User: The target is TsaE, a tRNA threonylcarbamoyladenosine biosynthesis protein from an unclassified Candidatus Xiphinematobacter.

Target sequence: MEREFFTLSEAETQTVGEALAAKLSTGSVLCLEGPMGAGKTQFVKGLARGLGFFGEVTSPTFPLIHEYEGGRLFLVHFDFFRLDCEKAVEELGFSDYLDQAILAIEWGSKFPALLPSGTRTILFRILKNGGRCIAFSHTP

Starting minibinder: MVELPEKLRELLEKMEKERGDNLLEAENDDYFILFSKRLGAIALSGNFTDDEIEALRKLFAERFSQ

Co-folded model of the target and the binder:
């Protein structure tokens, strides 16, 4: 079901992620698309908290990957923005996570051939009022 | 202050009666509202006007952030 959520703060964006976490299972793959600063990492912080992980959640843009264990399900947070090819993604162990974790992938559409069927795309936009729009689209 | 549509008022009444844990959610054909008690934060989906959004955020800040 398509929905657009409108948020005016980081905490509001985290609430959207927290709500989605209850509907996810191991093997769920989320592509997070949108400009830098549009709320993707804040959304993942909400996901992690919804799964029961309360540690530090930070952007994986430079380390490329963060693993969040200890909650109800294993969550792995990728950022493909700085990766040049599919081989670089596989060197992070991407294929090994696909059936063991929930994957949240910033810029996941950069390498669409790697994404399993059933991958959900979430679009993040920055609004003129300084808020954010988080849109859930159909999976391919 | 803009008067809230009846469908929105009905949804808010449903949410106020809910005794859920940390995350509250309610929806009807026109509106979907999420609220996190832990974060004190609301998220809205549907055809809200700017005045309705402002009114809802004030209401949730006053009534549900305990």
């Amino acid at each position: 079901m398509e929905r657009e959520f409108f948020t005016l703060s980081e905490a509001e964006t985290q609430t959207v992620g927290e709500a989605l976490a209850a509907k996810l299972s191991t093997g769920s793959v989320l592509c997070l698309e949108g400009p830098m600063g549009a709320g993707k990492t804040q959304f993942v912080k909400g996901l992690a908290r919804g799964l029961g992980f309360f540690g530090e959640v930070t952007s994986p843009t430079f380390p490329l990957i963060h693993e969040y264990e200890g909650g109800r399900l294993f969550l792995v947070h990728f950022d493909f923005f700085r990766l040049d090819c599919e081989k670089a993604v596989e060197e992070l162990g991407f294929s090994d996570y696909l059936d063991q974790a929930i994957l949240a992938i910033e810029w996941g559409s950069k390498f669409p051939a790697l994404l399993p069927s059933g991958t959900r795309t979430i679009l993040f936009r920055i609004l003129k009022n300084g808020g954010r729009c988080i849109a859930f689209s159909h999976t391919p | 202050m803009v008067e809230l549509p009846e469908k929105l008022r009905e949804l808010l009444e449903k949410m106020e009666k809910e005794r859920g844990d940390n995350l509250l959610e309610a929806e009807n054909d026109d509106y979907f509202i999420l609220f996190s008690k832990r974060l004190g934060a609301i998220a809205l989906s549907g055809n809200f006007t700017d005045d309705e959004i402002e009114a809802l955020r004030k209401l949730f800040a006053e009534r549900f952030s305990q």

Every structure and binding effect discussed here is a computed prediction, not a measurement.

What happens if the binder takes A41L, I42V and L44V in its third strand, plus R57E in its second helix?

Expert: The mutant is a predicted loss. Neither it nor the starting design settles into a reliable position on the target, so there are no contacts to explain the difference. The starting design remains the parent sequence, on which the next mutant is built.

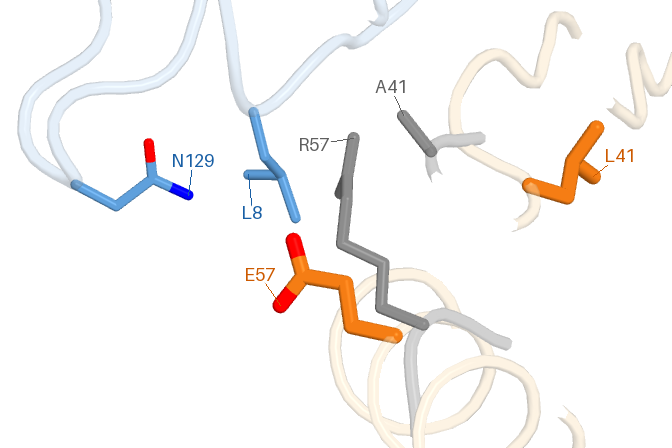
R57E and A41L with target L8 and N129, the old binder overlaid on the new pose; old side chains are gray, new ones orange and target residues blue. The close-ups each come from a single predicted structure, whose polar contacts are dashed; some don't hold up in repeat predictions, and the text doesn't count them.

User: What about F35Y in the second strand, with A41P and L44R in the third?

Expert: This is expected to be a weaker binder. Proline lacks the backbone NH that strands use for pairing, which might contribute, but the docking is too uncertain to blame any one mutation.

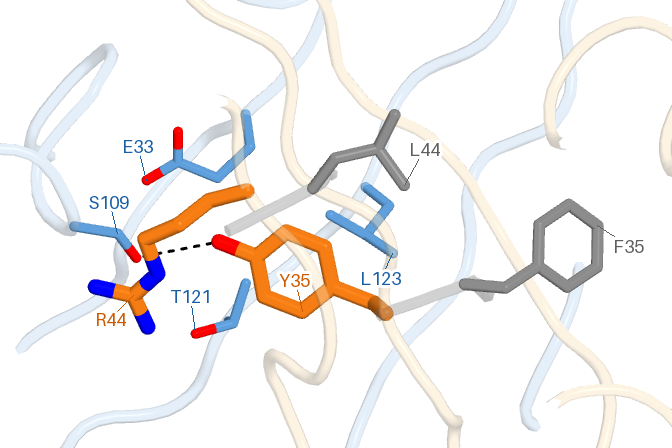
F35Y and L44R with target E33, S109, T121 and L123, the old binder overlaid on the new pose.

User: And L39I alone, in the loop between those strands?

Expert: Predicted binding is essentially unchanged. The model does now place this residue, with I39 resting against A11 and Q14 on a target helix, whereas L39 has no dependable placement. That brings no clear advantage, so the parent sequence keeps its leucine.

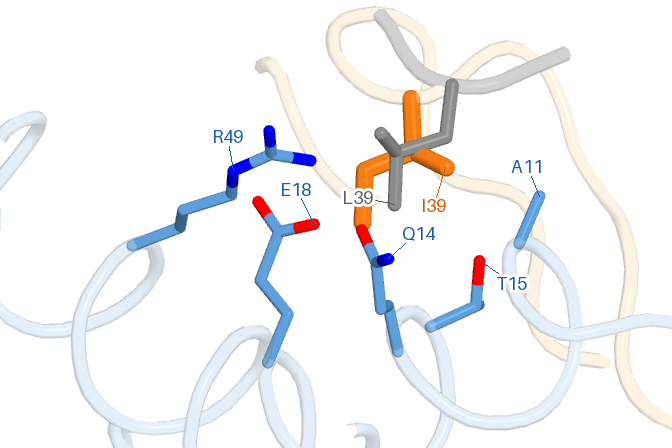
L39I with target A11, Q14, T15, E18 and R49.

User: How does the binder fare with E27D in the first strand, F35D in the second and R38A in the loop?

Expert: It underperforms in silico. Aspartate generally suits strands poorly, and this mutant introduces it twice, so the sheet may suffer. With no trustworthy binding mode, that is only a guess.

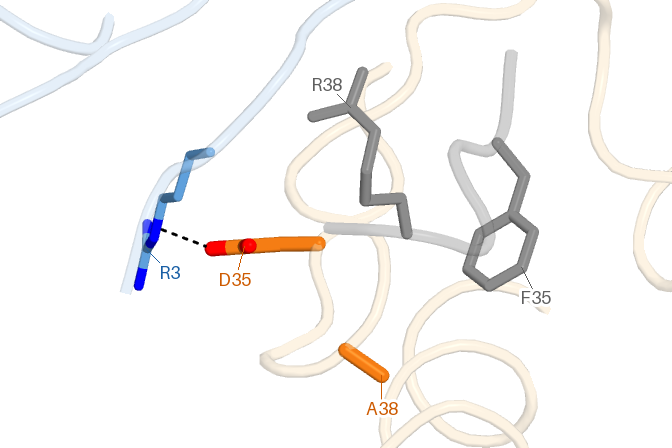
R38A and F35D with target R3, the old binder overlaid on the new pose.

User: Suppose E25W and E27D in the first strand come with L34I and S36A in the second.

Expert: Together they give a predicted loss. The mutations remove a charge, shorten an acidic side chain, move a branch point and delete a hydroxyl. The complex remains poorly defined, and their separate effects cannot be told apart.

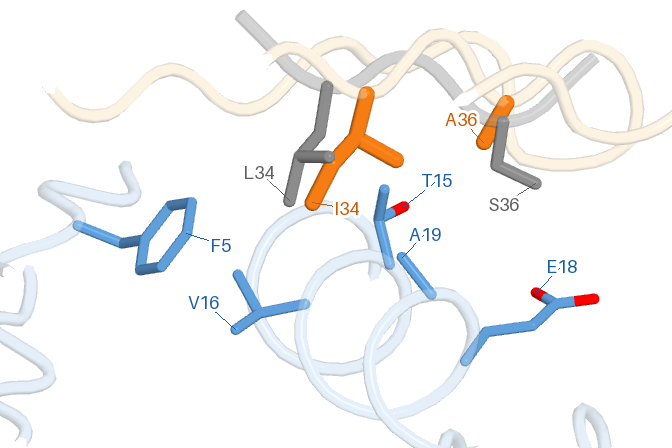
L34I and S36A with target F5, T15, V16, E18 and A19.

User: What do E27L, R38A, A41L and L44F do?

Expert: A weaker binder is expected. The binder's outer strands and loop become more hydrophobic, but nonpolar surface generally helps only where it fits a matching patch, and no convincing fit appears here.

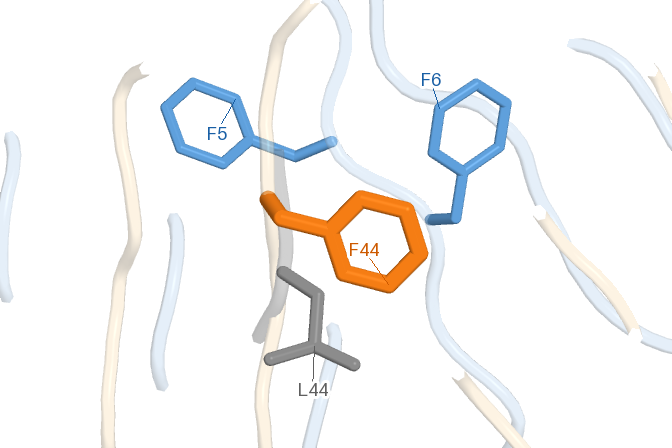
L44F with target F5 and F6.

User: How about L23W in the first strand, along with F32R, R38E and R57K?

Expert: This combination underperforms the parent sequence in silico. It adds a bulky ring, trades a second-strand aromatic for a charge and reverses a charge in the loop. The placement is again unreliable, leaving the cause open.

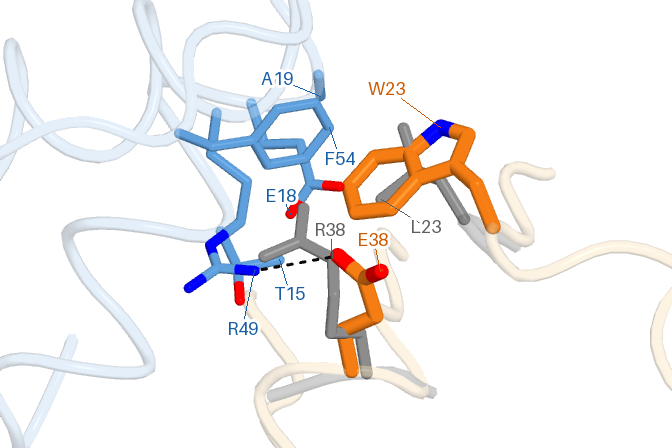
R38E and L23W with target T15, E18, A19, R49 and F54.

User: And L39M in the loop with A43L in the third strand?

Expert: The pair is a predicted loss. Methionine is more flexible than leucine at 39, and leucine needs much more room than alanine at 43, but no firm contacts show whether either matters.

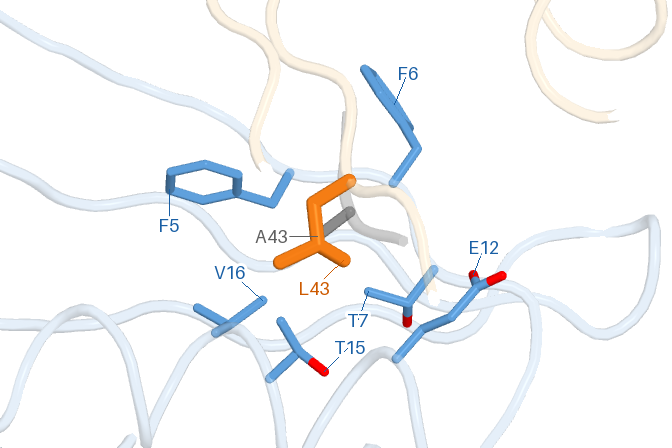
A43L with target F5, F6, T7, E12, T15 and V16.

User: What does L23R do by itself?

Expert: It is expected to make a weaker binder. Here the result belongs to one mutation: the predictions prefer leucine to a long, charged side chain at this first-strand position. The docking is too doubtful to show why.

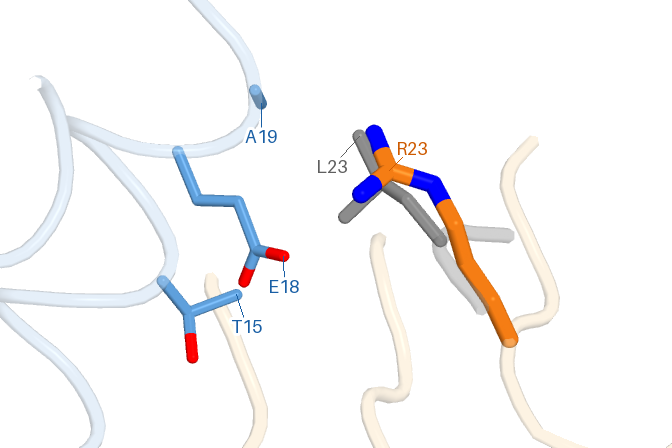
L23R with target T15, E18 and A19.

User: What if R38Q, A43V and R57Y are combined?

Expert: In silico, the mutant underperforms. The binder gives up positive charge in both the loop and the second helix while gaining bulk at 43. None of these can be tied to a specific contact.

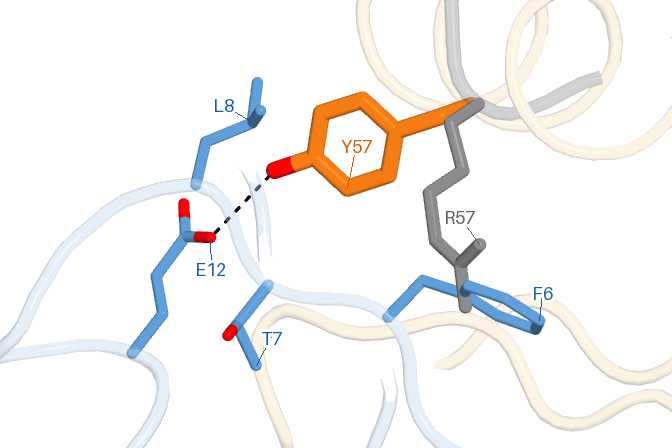
R57Y with target F6, T7, L8 and E12, the old binder overlaid on the new pose.

User: And A43Y with L44I, side by side in the third strand?

Expert: That is another predicted loss, again with no settled complex. Leucine, valine and tyrosine at 43 have now all appeared in losing mutants. This suggests limited room there, although each comes with other mutations.

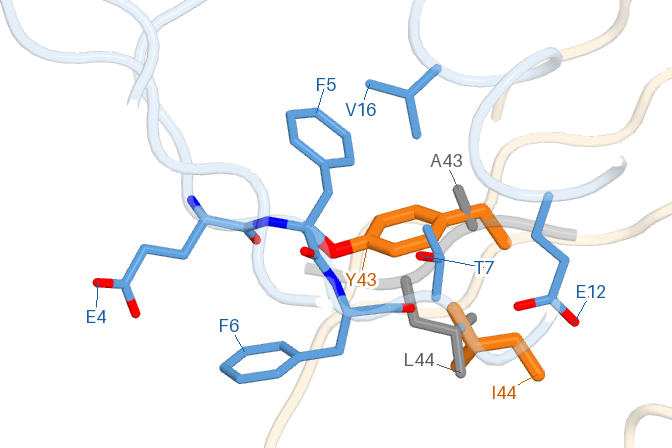
A43Y and L44I with target E4, F5, F6, T7, E12 and V16.

User: What about I42K together with R57Y?

Expert: The result is expected to be a weaker binder. A hydrophobic strand residue becomes charged and a charged helix residue becomes aromatic, but the model offers no dependable contacts to account for it. The parent sequence is still the starting design.

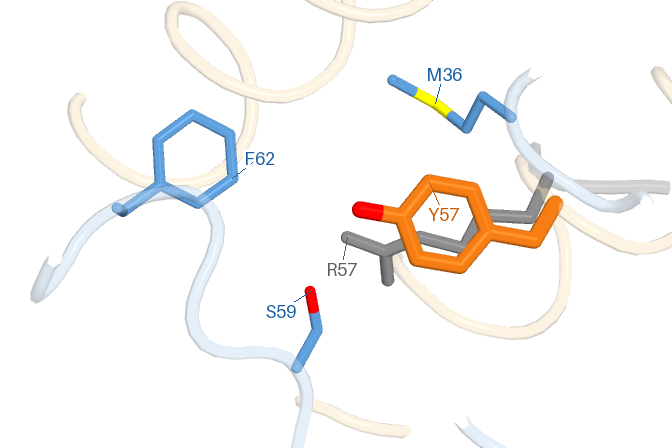
R57Y with target M36, S59 and F62, the old binder overlaid on the new pose.

User: How does L34I do on its own?

Expert: It outperforms the parent sequence in silico, and the binder now has a well-defined position. I34, in the second strand, nestles against F5 on a target strand and T15 and A19 on a target helix. Isoleucine branches close to the backbone and favors strands, so it may both steady the sheet and fit this largely nonpolar patch better than leucine.

Its earlier appearance in a losing mutant suggests that the accompanying E25W, E27D and S36A collectively masked the benefit. L34I is carried forward.

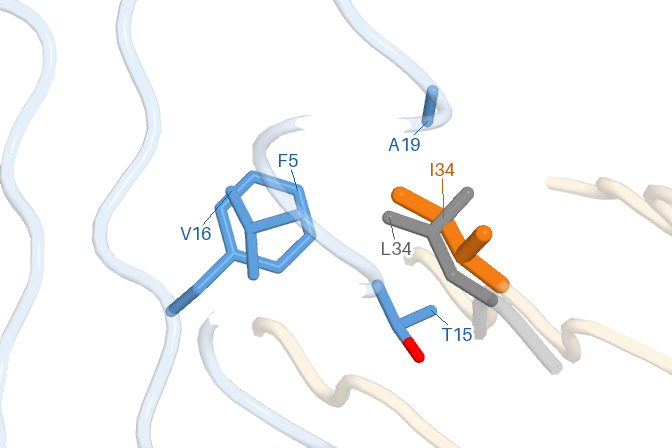
L34I with target F5, T15, V16 and A19.

User: On that new parent sequence, what does A41Y do?

Expert: It causes a large predicted loss. Binder A41 lies close against target A11 and E12, and with tyrosine the defined binding mode disappears. The ring probably cannot fit where a methyl group sits against the helix. Earlier mutants with leucine or proline here also lose, though neither is tested alone. A41 stays.

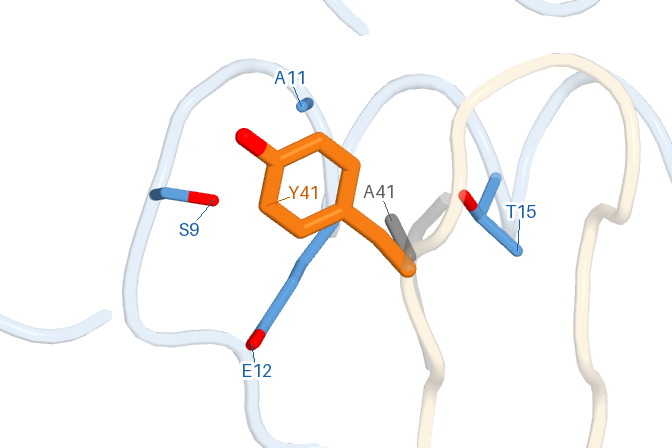
A41Y with target S9, A11, E12 and T15.

User: What comes of L39Y, I42V and R57K?

Expert: This mutant is expected to be a stronger binder. In the loop, L39 touches target Q14 and T15, whereas Y39 lies against Q14 and E18 and hydrogen bonds to Q14. Position 42 only grazes target E12 with either side chain. K57 keeps the salt bridge that R57 makes with target E12, but loses the contact with target L8.

Tyrosine offers both a broad ring and a polar group to this partly polar surface, making it a plausible source of the gain, but it is not isolated. All three mutations enter the parent sequence.

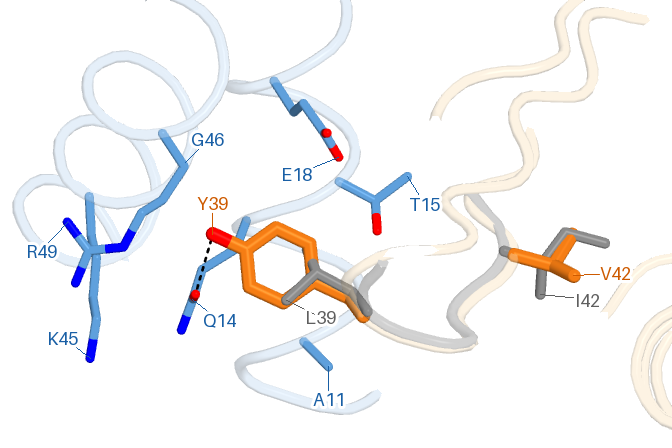
L39Y and I42V with target A11, Q14, T15, E18, K45, G46 and R49.

User: And S36N in the second strand with V42R in the third?

Expert: The mutant underperforms by a wide margin in silico. Binder S36 sits against target T15 and hydrogen bonds to target E18, while V42 only brushes target E12. After the mutations, the binder can no longer be placed reliably. Asparagine may be too large for the serine's niche, or arginine may disrupt a hydrophobic strand position. Either could be responsible, and neither is kept.

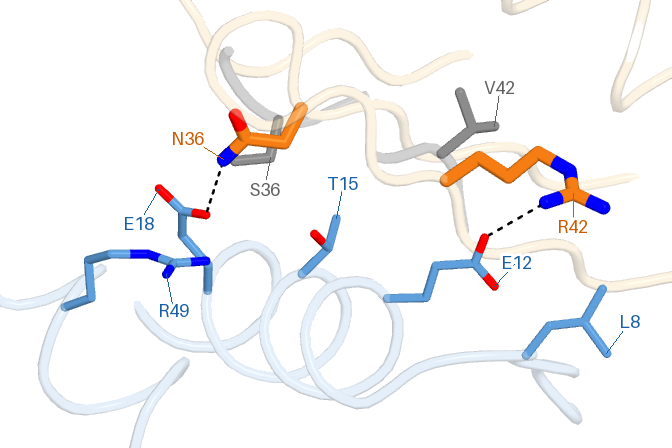
S36N and V42R with target L8, E12, T15, E18 and R49.

User: What about F32Y in the second strand with R38A in the loop?

Expert: The pair brings a predicted gain. Y32 keeps the phenylalanine's contacts with target R3 and F5 and adds a hydrogen bond to target K23. A38 still touches target R49, but gives up the arginine's salt bridge to target E18 and its contact with F54. Nearby, binder Y39 picks up target G46 and loses its hydrogen bond to Q14.

The new hydroxyl at 32 might offset the lost contacts, though the two effects are not separated. Both mutations are carried forward.

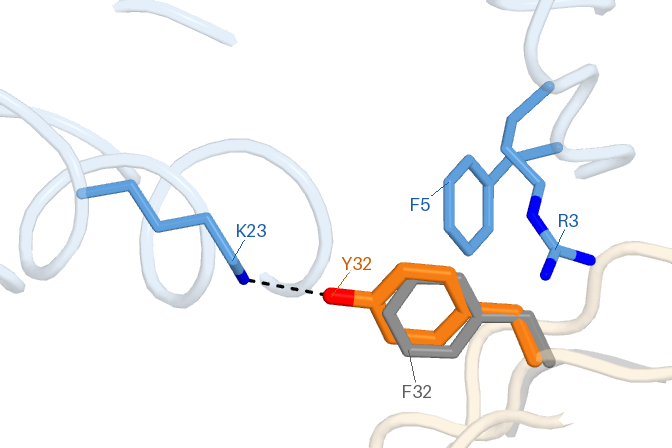
F32Y with target R3, F5 and K23.

User: What happens with D21K, L23V, N28D and A38R?

Expert: A stronger binder is expected. Returning arginine to 38 restores the salt bridge with target E18 and the contact with F54, while keeping R49. Binder Y39 also regains its hydrogen bond to Q14.

The other mutations change little at the interface. V23 touches target E18 and A19 as leucine does, loop residue 28 keeps its backbone hydrogen bond to target R3, and loop residue 21 has no lasting contact either way. The restored arginine is the most visible explanation, but the others may contribute. This becomes the parent sequence.

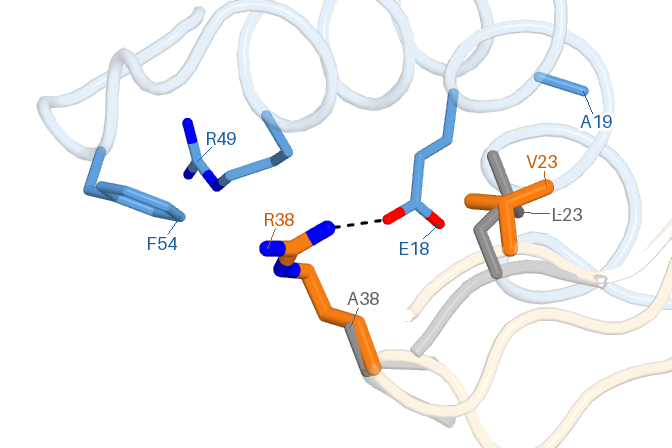
A38R and L23V with target E18, A19, R49 and F54.

User: And Y32H, with E18Q in the binder's own first helix?

Expert: Predicted binding stays about level. Binder residue 18 has no persistent contact with the target before or after. H32 still lies against target R3 and F5 but lacks the hydrogen bond to K23. Unless E18Q compensates, that bond seems dispensable, which cautions against crediting it for the earlier gain. The parent sequence is retained.

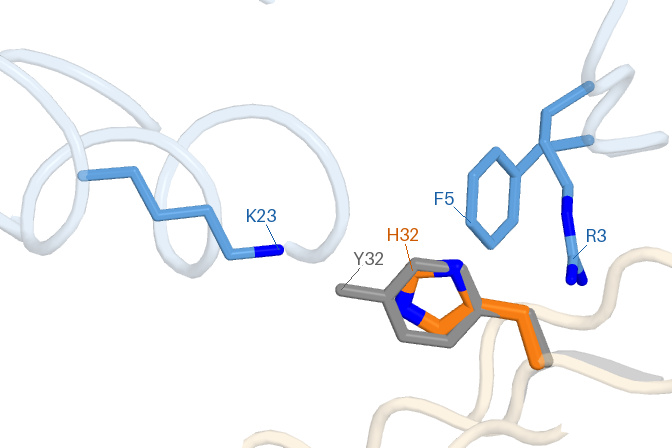
Y32H with target R3, F5 and K23.

User: Which design comes out best overall?

Expert: The one carrying D21K, L23V, N28D, F32Y, L34I, L39Y, I42V and R57K, with its original R38 restored. It far outperforms the starting design in silico and has a well-defined modelled interface.

Its sequence: MVELPEKLRELLEKMEKERGKNVLEAEDDDYYIIFSKRYGAVALSGNFTDDEIEALKKLFAERFSQ

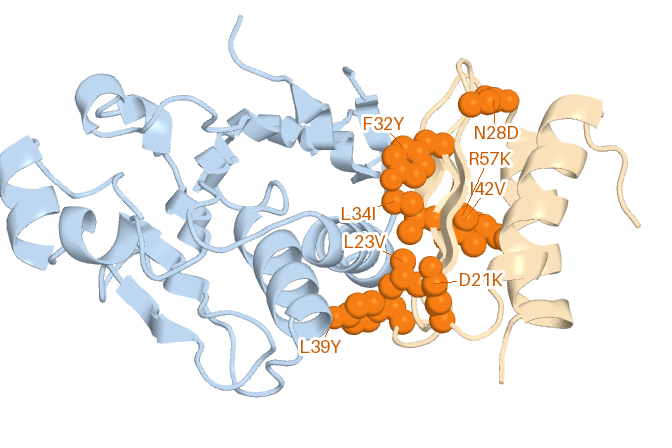
The whole final complex, with the target pale blue, the binder pale orange and side chains that differ from the start shown as orange spheres.

User: So what does this target want from a binder?

Expert: The predictions favor a sheet that lies across the target helix running through A11, T15 and A19 and pairs with the neighboring strand. Binder L44 makes that pairing through a backbone hydrogen bond with target F6, while S45 bonds to the backbone of target E4. At the center, isoleucine at 34, against target F5, T15 and A19, is the only substitution shown to help by itself. It is flanked by a modest hydrophobic residue at 23 and a ring at 32 covering target R3 and F5.

Close to the helix, the predictions favor small side chains: alanine at 41 and 43, and serine at 36. The loop accommodates larger ones, with R38 pairing with target E18 and Y39 reaching across target A11, Q14, E18, G46 and R49. Complementary charges line the edges, where binder E25 meets target K23, E27 meets target R3 and K57 meets target E12, although none is tested alone.

The clearest things to avoid are a bulky ring at 41 and arginine at 23. On evidence from combined mutations only, the predictions also disfavor enlarging 36 or 43, placing a positive charge at 42, and giving up the one at 57.